# Nanobody substitutions against large ribosomal subunit protein uL23

Target uL23 sequence: MNLAVQDVVKRPLITEKAERAREASRQYAFEVHRDATKIQVKQAVEKLFNVHVLDVRTAIARGKNKRVGRNVGRRPNWKKAYVTLKEGDTIALFEGT

Starting nanobody, numbered sequentially: QVQLVESGGGLVQAGGSLRLSCAASGFTSSRRIDAWFRRAPGKEREFVAAIIASIDFTFYTDSVKGRFTISRDHAKNTVSLQMNSLRPEDTAVYYCATGPVNGKDYYWGQGTRVTVSA

Modelled complex:
Amino acid sequence: MNLAVQDVVKRPLITEKAERAREASRQYAFEVHRDATKIQVKQAVEKLFNVHVLDVRTAIARGKNKRVGRNVGRRPNWKKAYVTLKEGDTIALFEGT
Amino acid sequence: QVQLVESGGGLVQAGGSLRLSCAASGFTSSRRIDAWFRRAPGKEREFVAAIIASIDFTFYTDSVKGRFTISRDHAKNTVSLQMNSLRPEDTAVYYCATGPVNGKDYYWGQGTRVTVSA
């Protein structure tokens, strides 16, 4: 499936733990489309942020339980990508206070 | 020097709407990313929405998708967040932020408080 850039990268994953890992290894985390390939993620991130991507790792994350009225359901599993950038490249959106 | 000033926060009933604005001064870039983050009491700051207006790209955290809309007014150098169908869990201090997409510096506002009552 040929995914548009907007369809590949869904949101940044910005947490305190991810921020520490990012500083240590230049690794940036995103939720991505379930059908996105590592190549599609690399290309999308490079196009969106004007950076050079050295490596992409993906994993399937388990969906969390949620309440729907009085019922409890489970959100679908989702795909997470970890993107490693060339030395010197950064993605400003991930810079914390 | 770069300054970001948020406005539009306040108290609103659940189901209501607010429009946040962020005026930026001292910053221009050909490819910039503008974002809103929020911090609820006792929680980590979380991403809400971002826009890269030069390529018409937006993204949102799942909990606000379909309810919030981020937009940018280039002429006024402002970014806005239209918040519809507000819920008590949207209560937080909302921060705007901006910088070049690939820069090391990312500039933050002081925040505007949004309170959504039941």

All structures and binding outcomes described here were computed, and none was measured.

## Trial 1: p.Phe57Ile/p.Phe59Asn/p.Tyr106Arg

In the binder's CDR2, Phe57 rested on target Gln6 and Leu48, and Phe59 on target Pro12, Phe49 and Leu93. CDR3 Tyr106 covered target Ala92 and Leu93. Predicted binding was much weaker than for the starting design, with no reliable pose. Placing polar side chains against this largely hydrophobic surface may have been costly.

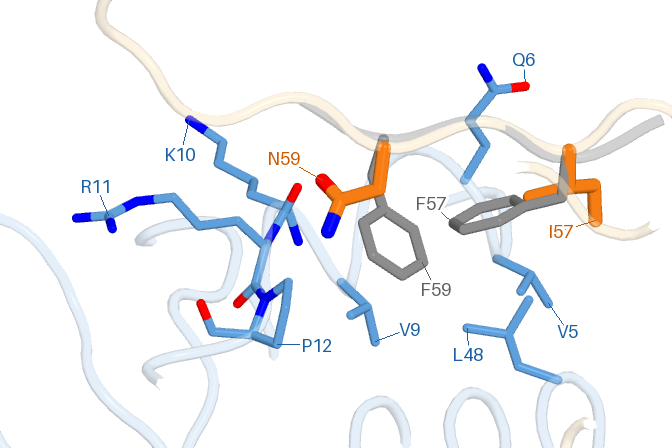
Binder p.Phe59Asn/p.Phe57Ile overlaid on the earlier pose near target Gln6, Pro12 and Leu48, with old side chains gray, new ones orange and target residues blue. Here and below, any dashes link polar atoms that lie close in one sampled model; only those that persist from model to model count as bonds in the text.

## Trial 2: p.Arg31Leu/p.Phe59Asn/p.Val101Leu/p.Asn102Tyr

Binder Arg31 hydrogen-bonded to target Lys47, Leu48 and Asn50, and binder Asn102 to target Asn50 and Thr90. Binder Phe59 and Val101 both met target Phe49. The modelled interaction got far weaker, and the nanobody could not be placed with confidence. Losing side-chain hydrogen bonds and aromatic packing could both have contributed.

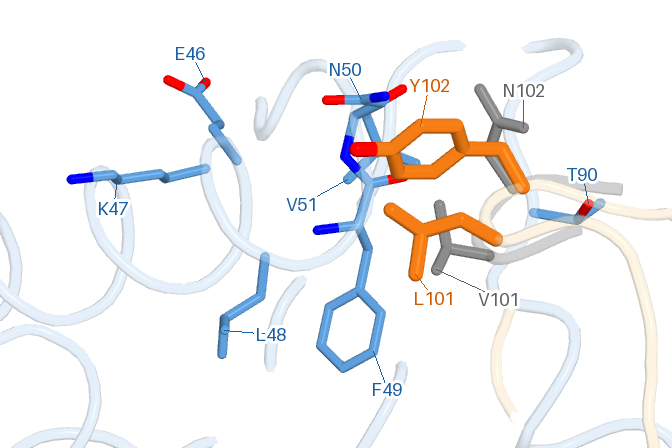
Binder p.Asn102Tyr/p.Val101Leu overlaid on the earlier pose near target Phe49, Asn50 and Thr90.

## Trial 3: p.Arg31Asn/p.Gly103Ser

This trial shortened the binder's hydrogen-bonding Arg31 and added a side chain at Gly103, whose backbone bonded to target Thr90. Predicted binding was essentially unchanged, and the starting design remained the running best. Binder Asn31 only grazed target Asn50, and binder positions 102 and 103 lost their bonds to target Thr90. A new salt bridge from binder Asp62 to target Arg11 may have compensated.

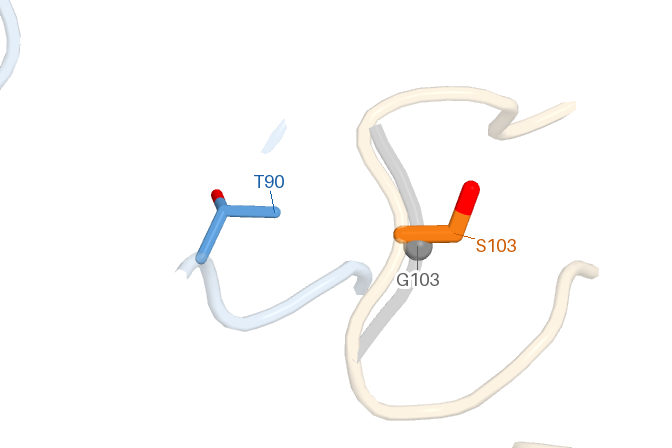
Binder p.Gly103Ser beside target Thr90.

## Trial 4: p.Ile33Trp/p.Gly103Leu

CDR1 Ile33 lay against target Leu93, while CDR3 Gly103 bonded to target Thr90. Enlarging both was computed to be highly unfavorable. No dependable pose emerged, so crowding at either site is only a plausible explanation.

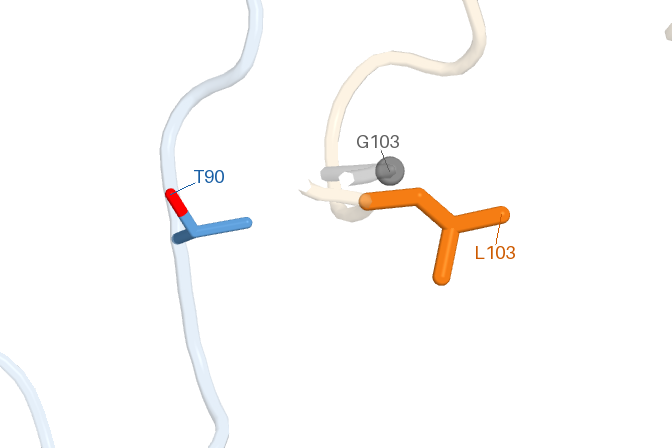
Binder p.Gly103Leu beside target Thr90.

## Trial 5: p.Ile52Met/p.Phe59Val/p.Gly103Tyr

Binder Ile52 touched target Leu48, binder Phe59 covered the patch around target Pro12, and binder Gly103 adjoined target Thr90. Predicted binding was far weaker and the arrangement uncertain. Valine probably could not fill the ring's space, while tyrosine may have overcrowded CDR3.

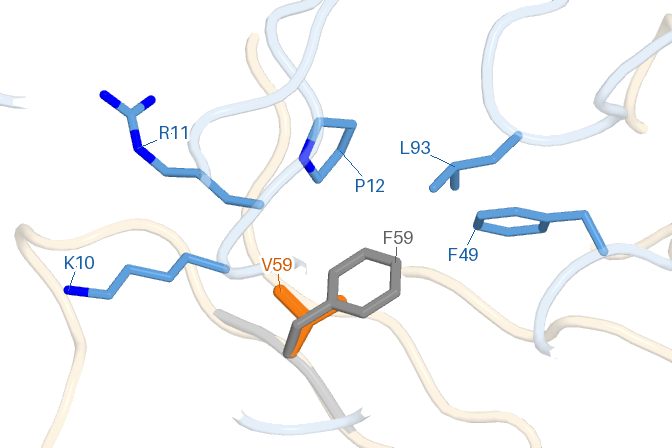
Binder p.Phe59Val overlaid on the earlier pose near target Pro12, Phe49 and Leu93.

## Trial 6: p.Ile33Leu/p.Phe57Tyr/p.Lys104Leu/p.Tyr106Trp

Binder Ile33 and Tyr106 shared target Leu93, binder Phe57 met target Gln6 and Leu48, and binder Lys104 leaned on target Thr90. The modelled interaction got weaker. Binder Tyr57 added a hydrogen bond to the target's Val9 backbone, and binder Leu104 reached target Glu95. However, binder Trp106 and Phe37 no longer packed against target Leu93, which may have outweighed those gains.

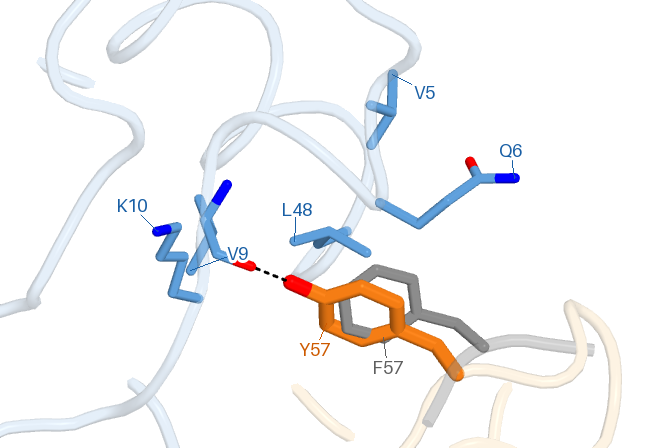
Binder p.Phe57Tyr near target Gln6, Val9 and Leu48.

## Trial 7: p.Val101Thr/p.Tyr106Leu

In CDR3, Val101 touched target Phe49 and paired backbones with target Ala92, while Tyr106 covered target Ala92 and Leu93. Predicted binding was stronger, making this the running best. Binder Thr101 kept valine's contacts and hydrogen-bonded to the target's Phe49 backbone, and binder Leu106 still met target Ala92. Threonine offers a hydroxyl within a valine-like shape, a likely advantage, although neither substitution was tested alone.

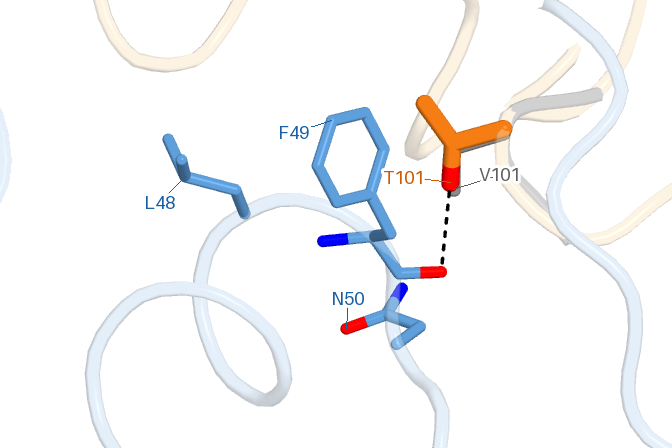
Binder p.Val101Thr near target Leu48, Phe49 and Asn50.

## Trial 8: p.Ile55Phe/p.Thr101Tyr/p.Asn102Gln/p.Gly103Leu

Binder Ile55 contacted target Leu48, and binder residues 101–103 hydrogen-bonded to target Phe49, Asn50, Thr90 and Ala92. The combination was computed to be strongly unfavorable, leaving no trustworthy pose. Larger side chains probably disrupted the close approach that CDR3's hydrogen bonds required.

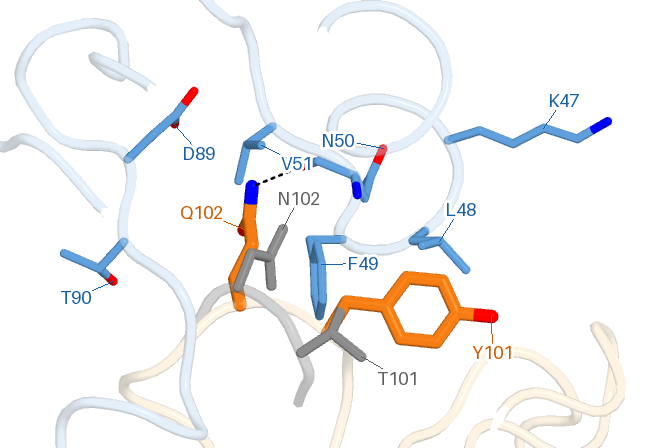
Binder p.Thr101Tyr/p.Asn102Gln near target Phe49, Asn50 and Thr90.

## Trial 9: p.Phe57Leu/p.Thr58Pro/p.Lys104Arg

Binder Phe57 lay on target Gln6, Val9 and Leu48. Binder Thr58 had no steady partner, and binder Lys104 only brushed target Gly88, Thr90 and Glu95. The modelled interaction got stronger, and all three substitutions were carried forward. Binder Leu57 still reached target Gln6 and Leu48, and binder Arg104 hydrogen-bonded to the target's Gly88 backbone. That bond may have helped, as might stiffening by binder Pro58, which made no lasting target contact.

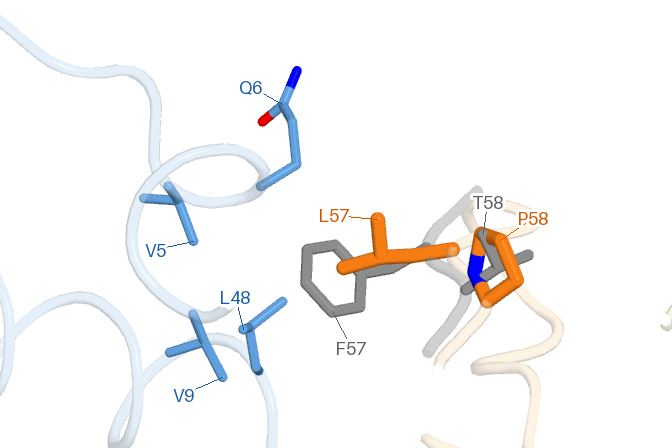
Binder p.Phe57Leu/p.Thr58Pro with target Gln6, Val9 and Leu48.

## Trial 10: p.Ile52Leu/p.Leu106Tyr

Binder Ile52 and Leu106 sat against target Leu48 and Ala92, respectively. With both replaced, predicted binding was weaker. Binder Leu52 added target Phe49, and the restored tyrosine bonded to the target's Ala92 backbone and reached its Glu95 and Gly96. The cost may have arisen elsewhere: binder Phe37 and Ala50 lost target Leu93, and binder Gly103 lost its backbone bond to target Ala92.

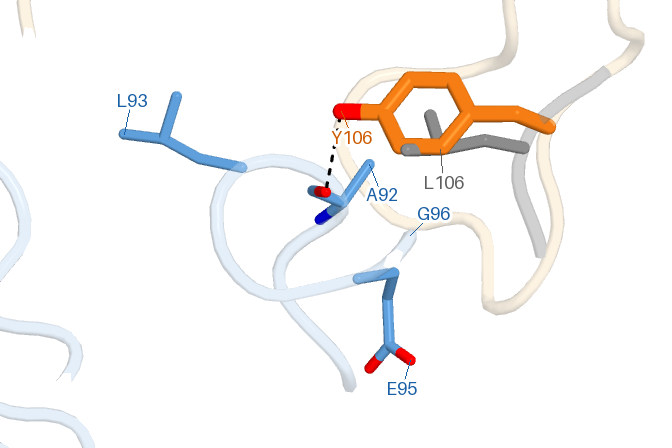
Binder p.Leu106Tyr near target Ala92, Leu93, Glu95 and Gly96.

## Trial 11: p.Ala35Phe/p.Phe59Gly/p.Leu106Val

Binder Ala35 skimmed target Leu93, binder Phe59 spanned target Val9, Lys10, Pro12 and Phe49, and binder Leu106 met target Ala92. The modelled interaction got much weaker, without a credible pose. Removing the Phe59 ring was again a likely cause, though the other substitutions could also have hurt.

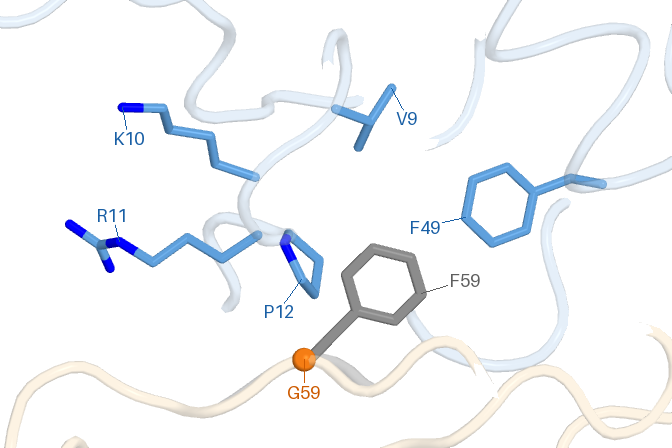
Binder p.Phe59Gly overlaid on the earlier pose near target Val9, Lys10, Pro12 and Phe49.

## Trial 12: p.Thr101Phe/p.Arg104Asn

Binder Thr101 and Arg104 hydrogen-bonded to the target backbone at Phe49 and Gly88, respectively. Replacing them was computed to be very unfavorable, and the pose was unresolved. Phenylalanine lacks the hydroxyl and asparagine lacks arginine's reach, so both bonds were plausibly lost.

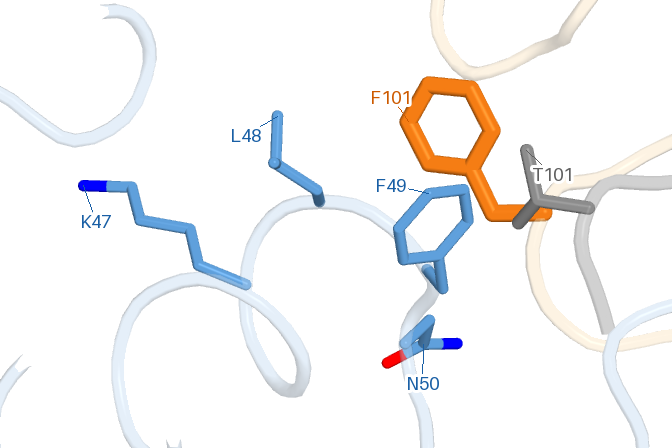
Binder p.Thr101Phe near target Leu48, Phe49 and Asn50.

## Trial 13: p.Ser54Arg/p.Pro100Ala/p.Gly103Ala/p.Asp105Ser

CDR2 Ser54 had no stable contact. In CDR3, Pro100 and Asp105 grazed target Ala92, and Gly103 bonded to target Thr90 and Ala92. Predicted binding was stronger, and this variant became the running best. Binder Ala103 preserved the backbone bonds, the other new residues touched the target only lightly, and binder Arg31 gained packing against target Asn50. These small contact changes do not clearly explain the gain.

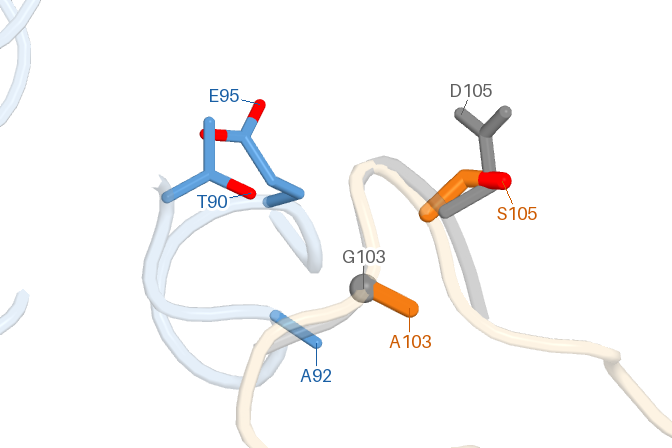
Binder p.Gly103Ala/p.Asp105Ser near target Thr90, Ala92 and Glu95.

## Trial 14: p.Ala50Val/p.Leu57Gly/p.Ser105Gly

Binder Ala50 abutted target Leu93, binder Leu57 met target Gln6 and Leu48, and binder Ser105 brushed target Ala92 and Glu95. The modelled interaction got far weaker, with no reliable placement. The glycines may have removed packing and loosened the loops, while valine may have crowded target Leu93.

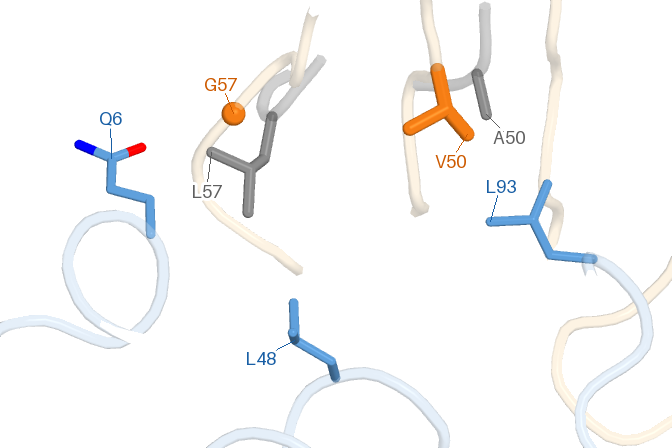
Binder p.Leu57Gly/p.Ala50Val near target Gln6, Leu48 and Leu93.

## Trial 15: p.Ile33Phe/p.Arg54Lys

Binder Ile33 rested on target Leu93, and binder Arg54 just reached target Lys47. The pair was computed to be strongly unfavorable. Binder Phe33 covered target Ala92 and Leu93, while binder Lys54 had no steady contact. Target Phe49 lost its packing with binder Phe59 and its bond to binder Thr101, suggesting that the larger ring disturbed neighboring contacts.

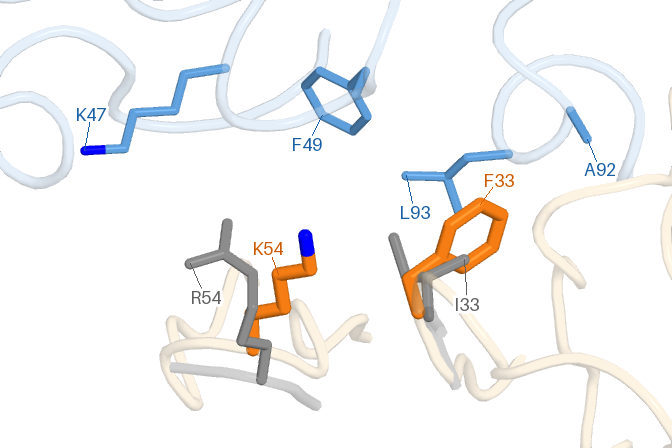
Binder p.Ile33Phe/p.Arg54Lys with target Lys47, Phe49, Ala92 and Leu93.

## Trial 16: p.Leu57Ile/p.Asn102Leu

Binder Leu57 contacted target Gln6 and Leu48, while binder Asn102 lay against target Asn50 and bonded to its backbone. Predicted binding was much weaker. Binder Ile57 kept the same partners, but binder Leu102 retained only its backbone bond to target Thr90. Loss of the asparagine amide seems the likelier cause, although it was not isolated.

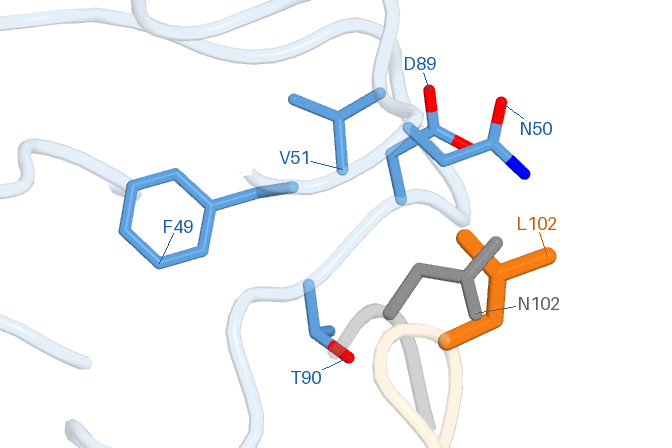
Binder p.Asn102Leu near target Asn50 and Thr90.

## The overall best design

Trial 13 gave the best design, combining its substitutions with those of trials 7 and 9. Its predicted binding was far stronger than the starting nanobody's, and its interface was modelled with confidence.

Final sequence: QVQLVESGGGLVQAGGSLRLSCAASGFTSSRRIDAWFRRAPGKEREFVAAIIARIDLPFYTDSVKGRFTISRDHAKNTVSLQMNSLRPEDTAVYYCATGATNARSLYWGQGTRVTVSA

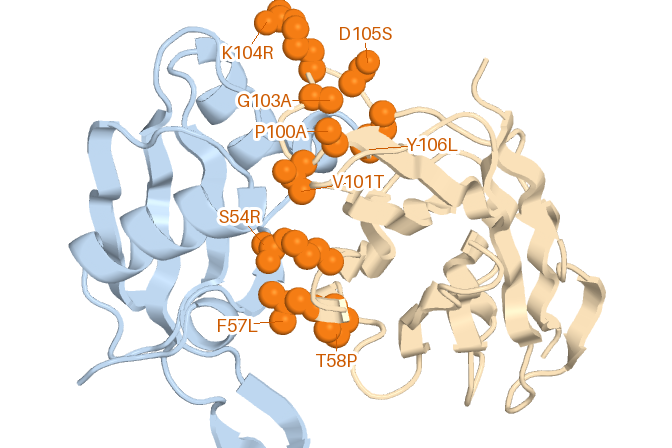
The final complex, with the target pale blue, the binder pale orange and side chains differing from the start as orange spheres.

## What the predictions favor

Substitutions always came in groups, so preferences at single positions are inferences.

The predictions favored hydrophobic cover for target Pro12, Leu48, Phe49 and Leu93. The binder supplied it through aromatic Phe59, framework Phe37 and Phe47, and aliphatic Ile33, Ala50, Ile52 and Leu57. In CDR3, they favored compact polar Thr101 and Asn102 for bonding to the target backbone at Phe49 and Asn50, with a small residue such as alanine at 103. Binder Arg104 and Leu106 also belonged to favorable combinations.

The predictions argued against removing the binder's Phe59 ring, replacing its Asn102, or putting aromatics at its position 33 or bulky residues at 101 or 103. Added contacts were not enough when existing ones with target Leu93 or the CDR3 hydrogen bonds were disrupted, as in trials 6, 10 and 15.